Nanobody mutations at a site on a HicB-like antitoxin

A phenylalanine on a short helix, flanked by a loop and a strand bearing other nonpolar side chains, marked the binding site on the target, a HicB-like antitoxin domain-containing protein from Secundilactobacillus. All structures and effects on binding described here came from a prediction model, not from laboratory measurement.

Target sequence: MQRVVYPAIFDPTAVINHIQVTVPDVPSVKVLGTNNADAVSKASDAIGKALAKTTEVPVPSAPFELTVEAGQSINFIVLDLDEYRESAN

Starting nanobody sequence: QVQLVESGGGLVQAGGSLRLSCAASGSTSSISHTGWYRQAPGKQRDFLAVIYNTGSIVYADSVKGRFTISRDNAKNTAYLQMNSLKVEDTAVYYCAAKTKRNPDLAYWGQGTQVTVSS

Folding the sequences together gives this model.
């Protein structure tokens, strides 16, 4: 198990009826969820897919390093990278 | 330009409480957020808490439920209320701030020692 944790910015104001999630430490990740649970699930999956073929993962930023606008919040996304990096048999 | 001065550190028994203060001066209306870090000898500086000018607050898991960040805008002062202190909370505590106009530059206080004795 390779557990990683990244701060993610949740923005319910960017797209109507959606929660936009961006991950500053993994800039390729930008997803839209229909609710909080869906947003977390999609963000976790996107991070895992983005990092699946890397051997070195980005160092997570502390929340203090991030810019947060009105209406936005920060949530930590926890995932197991080994689920995206199939083991050689 | 922003200057930060910490106060309130000292020696405290395990299980006790301390309140740290971070007084800001200079261009204080430009501050976007204020945070607290700590550094124990031989360890990296650890993020503890941040309060944004939007009112948002984020805590590190290690202190959530025991520490509370707050601010008094009239006094340009942020606080860290530390309860249920443990020996492993012993460290130099730093406050830091960023401004809206230069988000890549952080201003740091000098640090204040907190020592928790068993």
């Amino acid at each position: 198990m390779q557990r990683v944790v990244y701060p993610a910015i949740f923005d319910p104001t960017a797209v109507i009826n959606h929660i936009q999630v961006t991950v500053p430490d993994v800039p390729s990740v930008k997803v839209l969820g229909t609710n909080n649970a869906d947003a977390v699930s999609k963000a976790s999956d996107a991070i895992g897919k983005a990092l699946a073929k890397t051997t070195e993962v980005p160092v997570p930023s502390a929340p203090f390093e991030l810019t947060v606008e009105a209406g936005q919040s920060i949530n930590f996304i926890v995932l197991d990278l080994d689920e995206y990096r199939e083991s050689a048999n | 330009q922003v200057q930060l001065v910490e106060s309130g550190g000292g020696l405290v028994q395990a299980g006790g409480s301390l309140r740290l203060s971070c007084a800001a001066s200079g261009s204080t209306s430009s501050i976007s957020h204020t945070g607290w870090y700590r550094q124990a000898p031989g360890k990296q500086r650890d993020f503890l808490a941040v309060i944004y000018n939007t009112g948002s607050i984020v805590y590190a898991d290690s202190v959530k439920g025991r520490f509370t960040i707050s601010r008094d805008n009239a006094k340009n002062t942020a606080y860290l209320q530390m309860n249920s202190l443990k020996v492993e909370d012993t460290a130099v505590y730093y406050c830091a701030a960023k401004t809206k106009r230069n988000p890549d530059l952080a201003y740091w206080g000098q640090g204040t020692q907190v020592t928790v004795s068993s």

Residues were numbered sequentially along each chain, not by an antibody scheme. In the starting design, the running best at the outset, binder His33, Tyr37, Phe47, Val50, Ala96, Lys98 and Ala106 surrounded that phenylalanine, target Phe64. Binder Tyr52 and Val58 reached toward the target's strand. Each mutation below was made in the nanobody.

Gly35 to Pro, in CDR1, scored far below the starting design. The glycine had only grazed target Phe64, and the mutant could not be placed reliably on the target. Proline adds bulk and restricts the backbone, either of which may have disturbed the pocket around the ring.

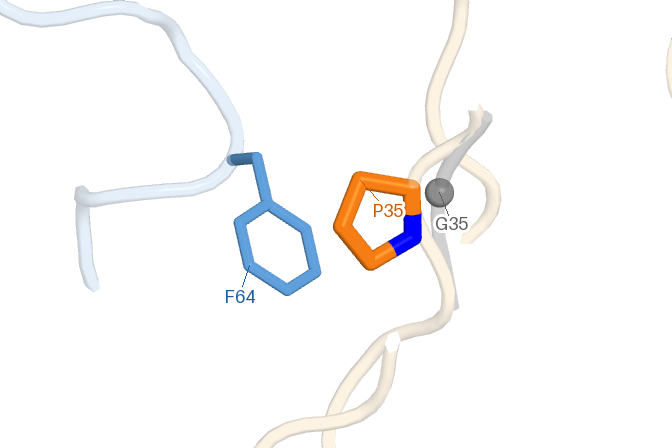
Gly35 to Pro, overlaid on the earlier pose beside target Phe64, with the old side chain gray, the new one orange and target residues blue. Here and below, any dashes link polar atoms that lie close in one sampled model; the text follows the consensus of the predictions, so the two can differ.

Val50 to Tyr and Thr54 to Trp in CDR2, with Ala97 to Phe in CDR3, were computed to be strongly unfavorable. Val50 had rested against target Phe64, Ala97 had brushed it, and Thr54 had skimmed target Val68, Glu69 and Ala70. No dependable pose emerged. The added rings may have crowded the interface, but their effects could not be separated.

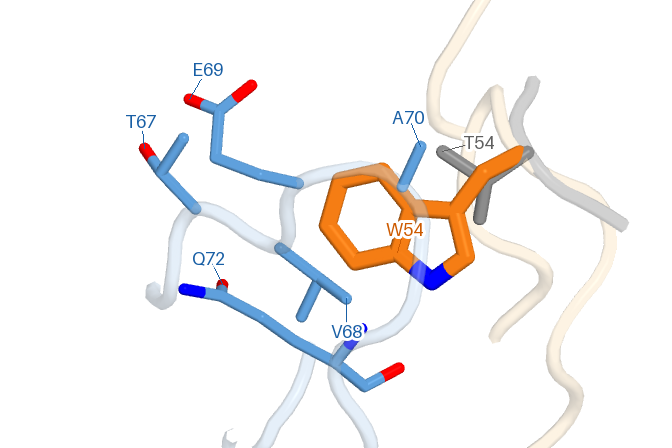
Thr54 to Trp, overlaid on the earlier pose, with target Thr67 to Ala70 and Gln72.

Tyr52 to Arg, in CDR2, also scored far below the running best. The tyrosine had hydrogen-bonded to the backbone of target Pro63 and Leu66 while lying against target Val68 and Ile74. The mutant's position was uncertain. A flexible, charged arginine probably could not replace a rigid ring that served both polar and nonpolar partners.

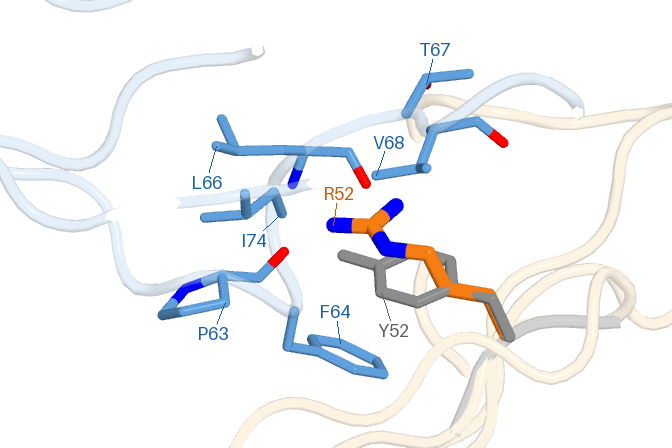
Tyr52 to Arg, overlaid on the earlier pose, with target Pro63, Leu66, Val68 and Ile74.

A mutant combining Gly35 to Thr, Thr54 to Ser and Lys98 to Arg was computed to be highly unfavorable. Lys98, in CDR3, had lain against target Phe64, whereas the other two made only marginal contact. No reliable complex was obtained. Added bulk beside Phe64 was a possible cause, though no mutation was isolated.

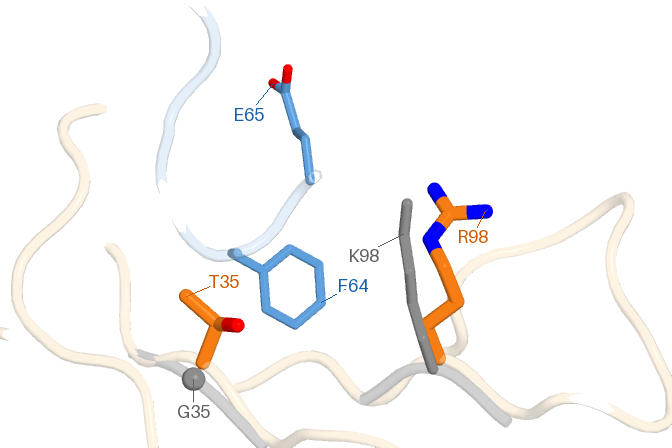
Lys98 to Arg and Gly35 to Thr, overlaid on the earlier pose, with target Phe64 and Glu65.

His33 to Gln, in CDR1, scored above the starting design. Like the histidine, the glutamine touched target Phe64 and hydrogen-bonded to its backbone, but it also bonded to the backbone of target Leu66. Binder Val50 gained contact with target Pro63, and binder Lys98 formed a hydrogen bond to the backbone of target Glu65. The flexible amide, which can both donate and accept hydrogen bonds, apparently suited this exposed main chain better. This mutant became the running best.

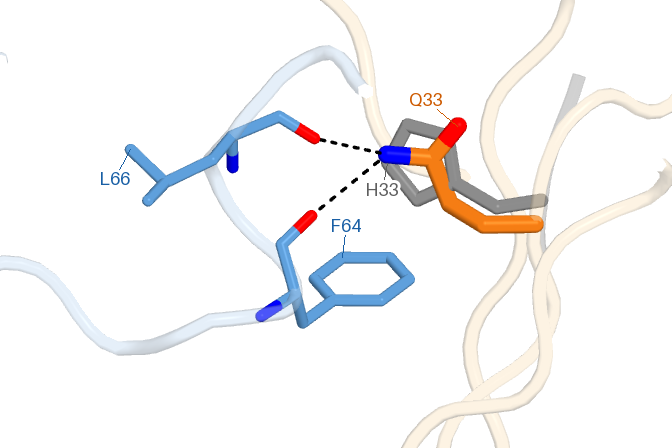
His33 to Gln, with target Phe64 and Leu66.

Ser56 to Leu in CDR2, together with Lys100 to Arg and Leu105 to Glu in CDR3, was computed to be favorable. The serine had scarcely reached target Gln72, whereas the leucine settled against target Val68, Ser73 and Ile74. Positions 100 and 105 made no lasting target contact before or after. The new nonpolar packing was the likeliest source of the gain, although it was not tested alone. All three mutations joined Gln33 in the running best.

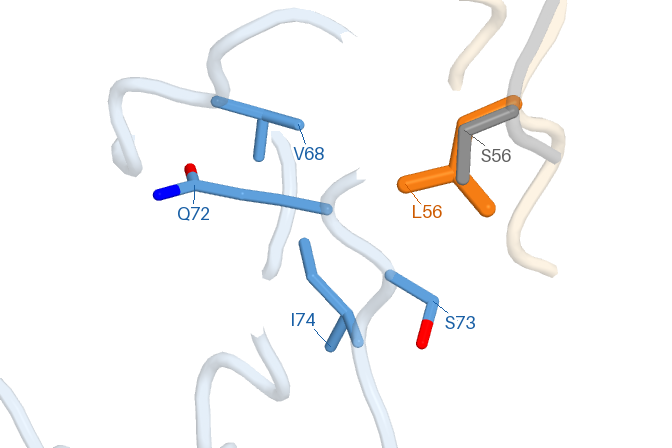
Ser56 to Leu, with target Val68, Gln72, Ser73 and Ile74.

Thr34 to Gly, Gly35 to Met and Leu56 to Ala together scored far below the new running best. The two CDR1 residues had been at the edge of target Phe64, and the mutant had no well-defined pose. Alanine was presumably too short to retain the leucine's packing, and methionine may have crowded the pocket, but the individual contributions were unknown.

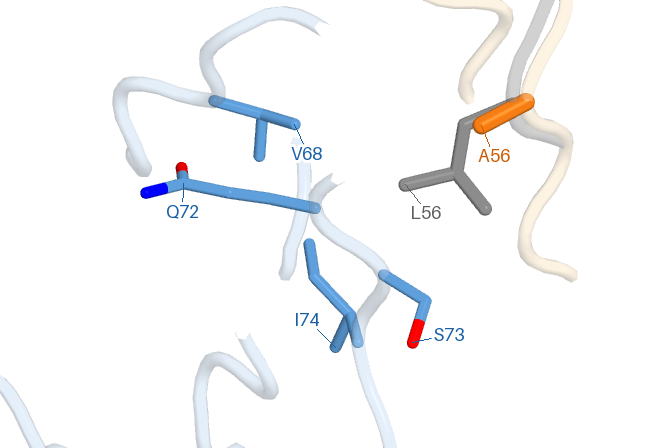
Leu56 to Ala, overlaid on the earlier pose, with target Val68 and Gln72 to Ile74.

Leu56 to Tyr was computed to be unfavorable. The tyrosine kept contact with target Val68 and Ser73 and hydrogen-bonded to the backbone of target Ile74, while binder Lys98 gained contact with target Glu65. However, binder Tyr52 lost its packing against Ile74, and binder Val58 parted from both Ile74 and target Phe76. The larger ring seemed to win a hydrogen bond at the expense of its neighbors' nonpolar contacts.

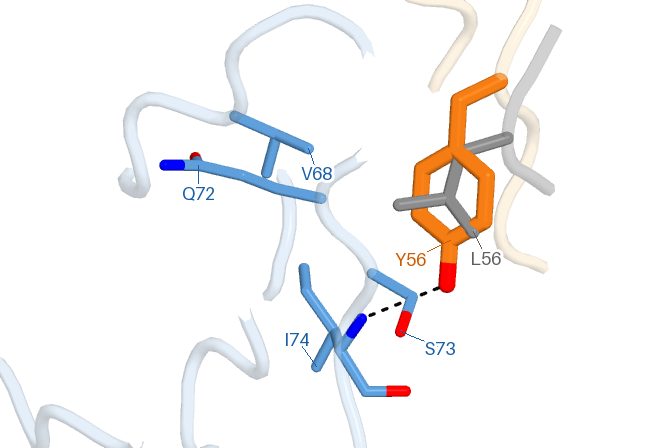
Leu56 to Tyr, with target Val68 and Gln72 to Ile74.

Combining Gly35 to Ile, Tyr52 to Met and Leu56 to His gave a mutant that scored far below the running best. Its placement was unresolved. Methionine lacked the hydroxyl with which Tyr52 could bond to the target backbone, histidine brought polarity to target Val68 and Ile74, and isoleucine added bulk near target Phe64. Any of these could have contributed.

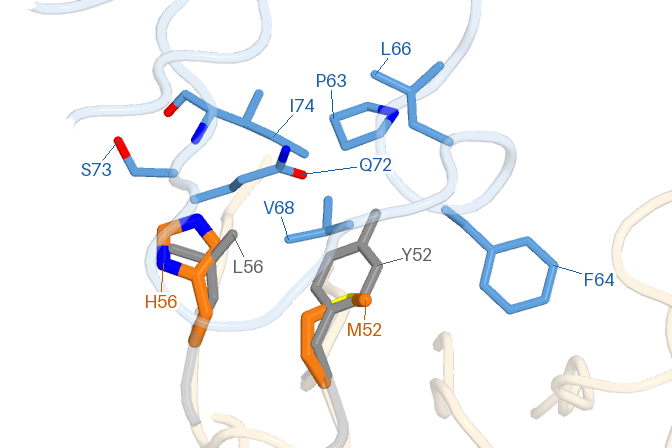
Tyr52 to Met and Leu56 to His, overlaid on the earlier pose, with target Pro63, Leu66, Val68 and Ile74.

Ile57 to Arg, in CDR2, was computed to be roughly neutral. Neither side chain held a steady contact with the target, which probably explained why a charge was tolerated between two interface residues. The mutation was not kept.

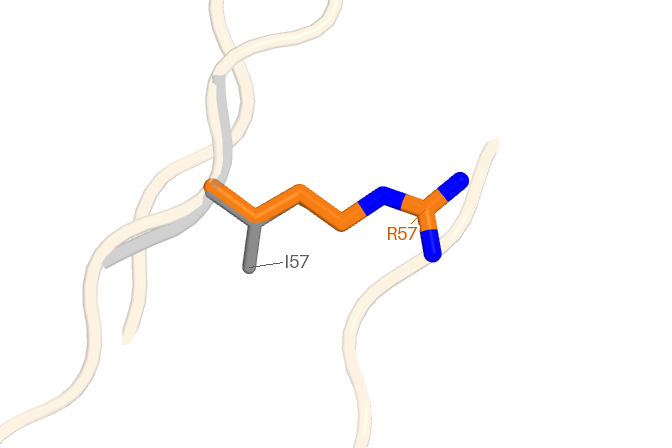
Ile57 to Arg, with no target residue near enough to be drawn.

Thr54 to Ile scored far below the running best. In that design the threonine rested against target Ala70, but the mutant yielded no trustworthy pose. The loss of a hydroxyl or the extra bulk may have unsettled the CDR2 turn; the old contact alone did not explain so large an effect.

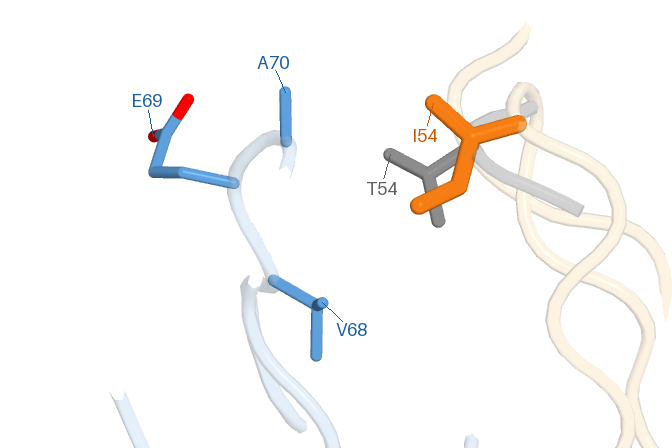
Thr54 to Ile, overlaid on the earlier pose, with target Val68, Glu69 and Ala70.

The combination of Thr34 to Ser, Leu56 to Ile and Ala96 to Ser was computed to be strongly unfavorable. Ser34 still grazed target Phe64, and Ser96, in CDR3, still lay against it. Ile56, however, only brushed target Val68, Gln72 and Ser73 and no longer reached Ile74, and binder Thr54 lost contact with target Ala70. The visible losses thus centered on CDR2.

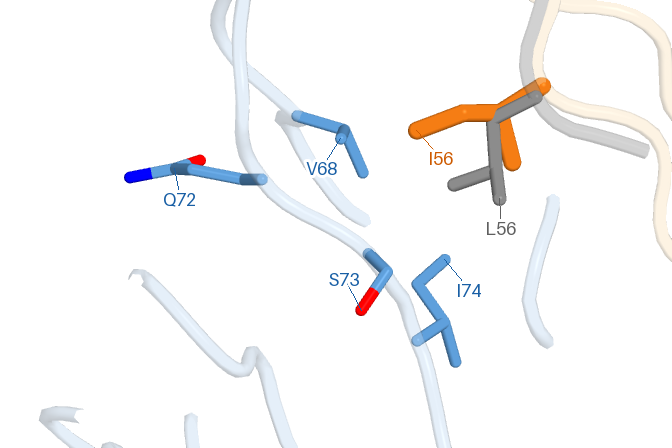
Leu56 to Ile in the triple mutant, with target Val68 and Gln72 to Ile74.

Leu56 to Ile alone likewise scored far below the running best. The same contacts weakened or disappeared, showing that this mutation was sufficient for a large predicted loss without the two serines. Isoleucine matches leucine in size but branches nearer the backbone, so shape appeared to matter beyond hydrophobicity.

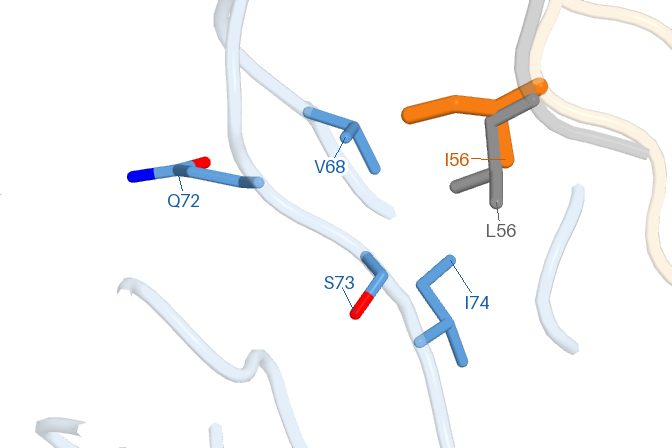
Leu56 to Ile alone, with target Val68 and Gln72 to Ile74.

Thr34 to Glu, Tyr52 to Trp and Leu56 to Val were together computed to be highly unfavorable. No reliable pose was found. Valine shares isoleucine's early branching, tryptophan is bulkier than tyrosine and lacks its hydroxyl, and glutamate introduced a charge near target Phe64. These possible causes could not be distinguished.

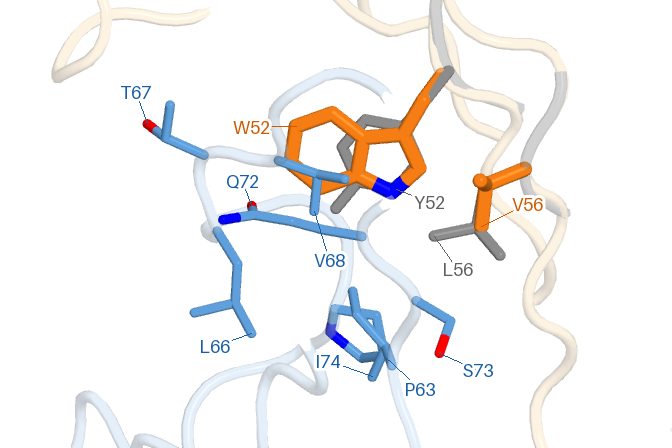
Tyr52 to Trp and Leu56 to Val, overlaid on the earlier pose, with target Pro63, Leu66, Val68 and Ile74.

A CDR2 mutant carrying Tyr52 to Asp, Thr54 to Ser and Tyr59 to Ala scored far below the running best. Its binding mode remained undefined. Thr54 had contacted target Ala70, while Tyr59 had merely skimmed target Phe76. A short, charged aspartate was unlikely to cover target Val68 and Ile74 as Tyr52 had, although its effect was not isolated.

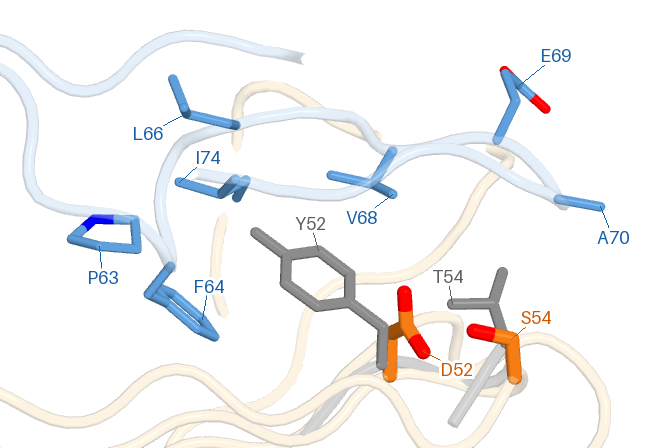
Tyr52 to Asp and Thr54 to Ser, overlaid on the earlier pose, with target Pro63, Leu66, Val68, Ala70 and Ile74.

Gly35 to Arg, Tyr52 to Glu and Ala106 to Gly were jointly computed to be strongly unfavorable. This mutant also lacked a dependable pose. It placed charges near nonpolar target surfaces and removed the CDR3 methyl group that had touched target Phe64, all plausible contributors.

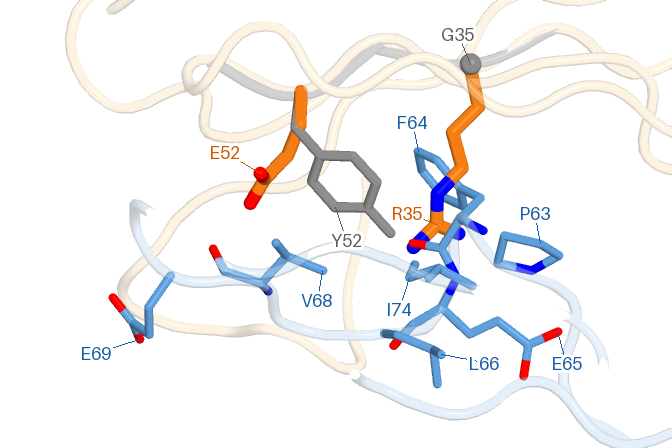
Tyr52 to Glu and Gly35 to Arg, overlaid on the earlier pose, with target Pro63, Phe64, Leu66, Val68 and Ile74.

The best design overall carried His33 to Gln, Ser56 to Leu, Lys100 to Arg and Leu105 to Glu. It scored far above the starting design, and its interface was predicted with confidence.

Final nanobody sequence: QVQLVESGGGLVQAGGSLRLSCAASGSTSSISQTGWYRQAPGKQRDFLAVIYNTGLIVYADSVKGRFTISRDNAKNTAYLQMNSLKVEDTAVYYCAAKTRRNPDEAYWGQGTQVTVSS

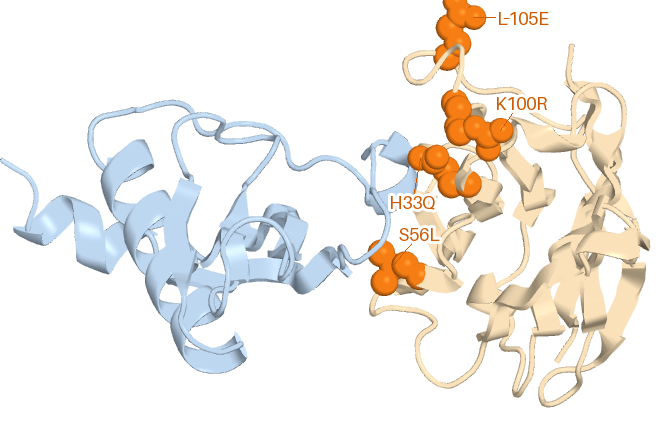
The final complex, with the target pale blue, the binder pale orange and the mutated side chains as orange spheres.

The predictions favored a binder that enclosed target Phe64 with aromatic Tyr37 and Phe47, compact Val50, Ala96 and Ala106, and the long chain of Lys98. They also favored hydrogen bonds to the target backbone from Pro63 to Leu66, supplied by binder Gln33, Tyr52 and Lys98. Target Val68, Ile74 and Phe76 were best covered by the nonpolar grouping of binder Tyr52, Leu56 and Val58, with Thr54 against target Ala70.

The predictions argued against isoleucine or tyrosine at binder position 56, isoleucine at 54, arginine at 52 and proline at 35. Every other replacement of Gly35 or Tyr52 also scored far lower, though only in combination with further mutations, so retaining the small glycine and the hydroxyl-bearing ring was the best-supported choice.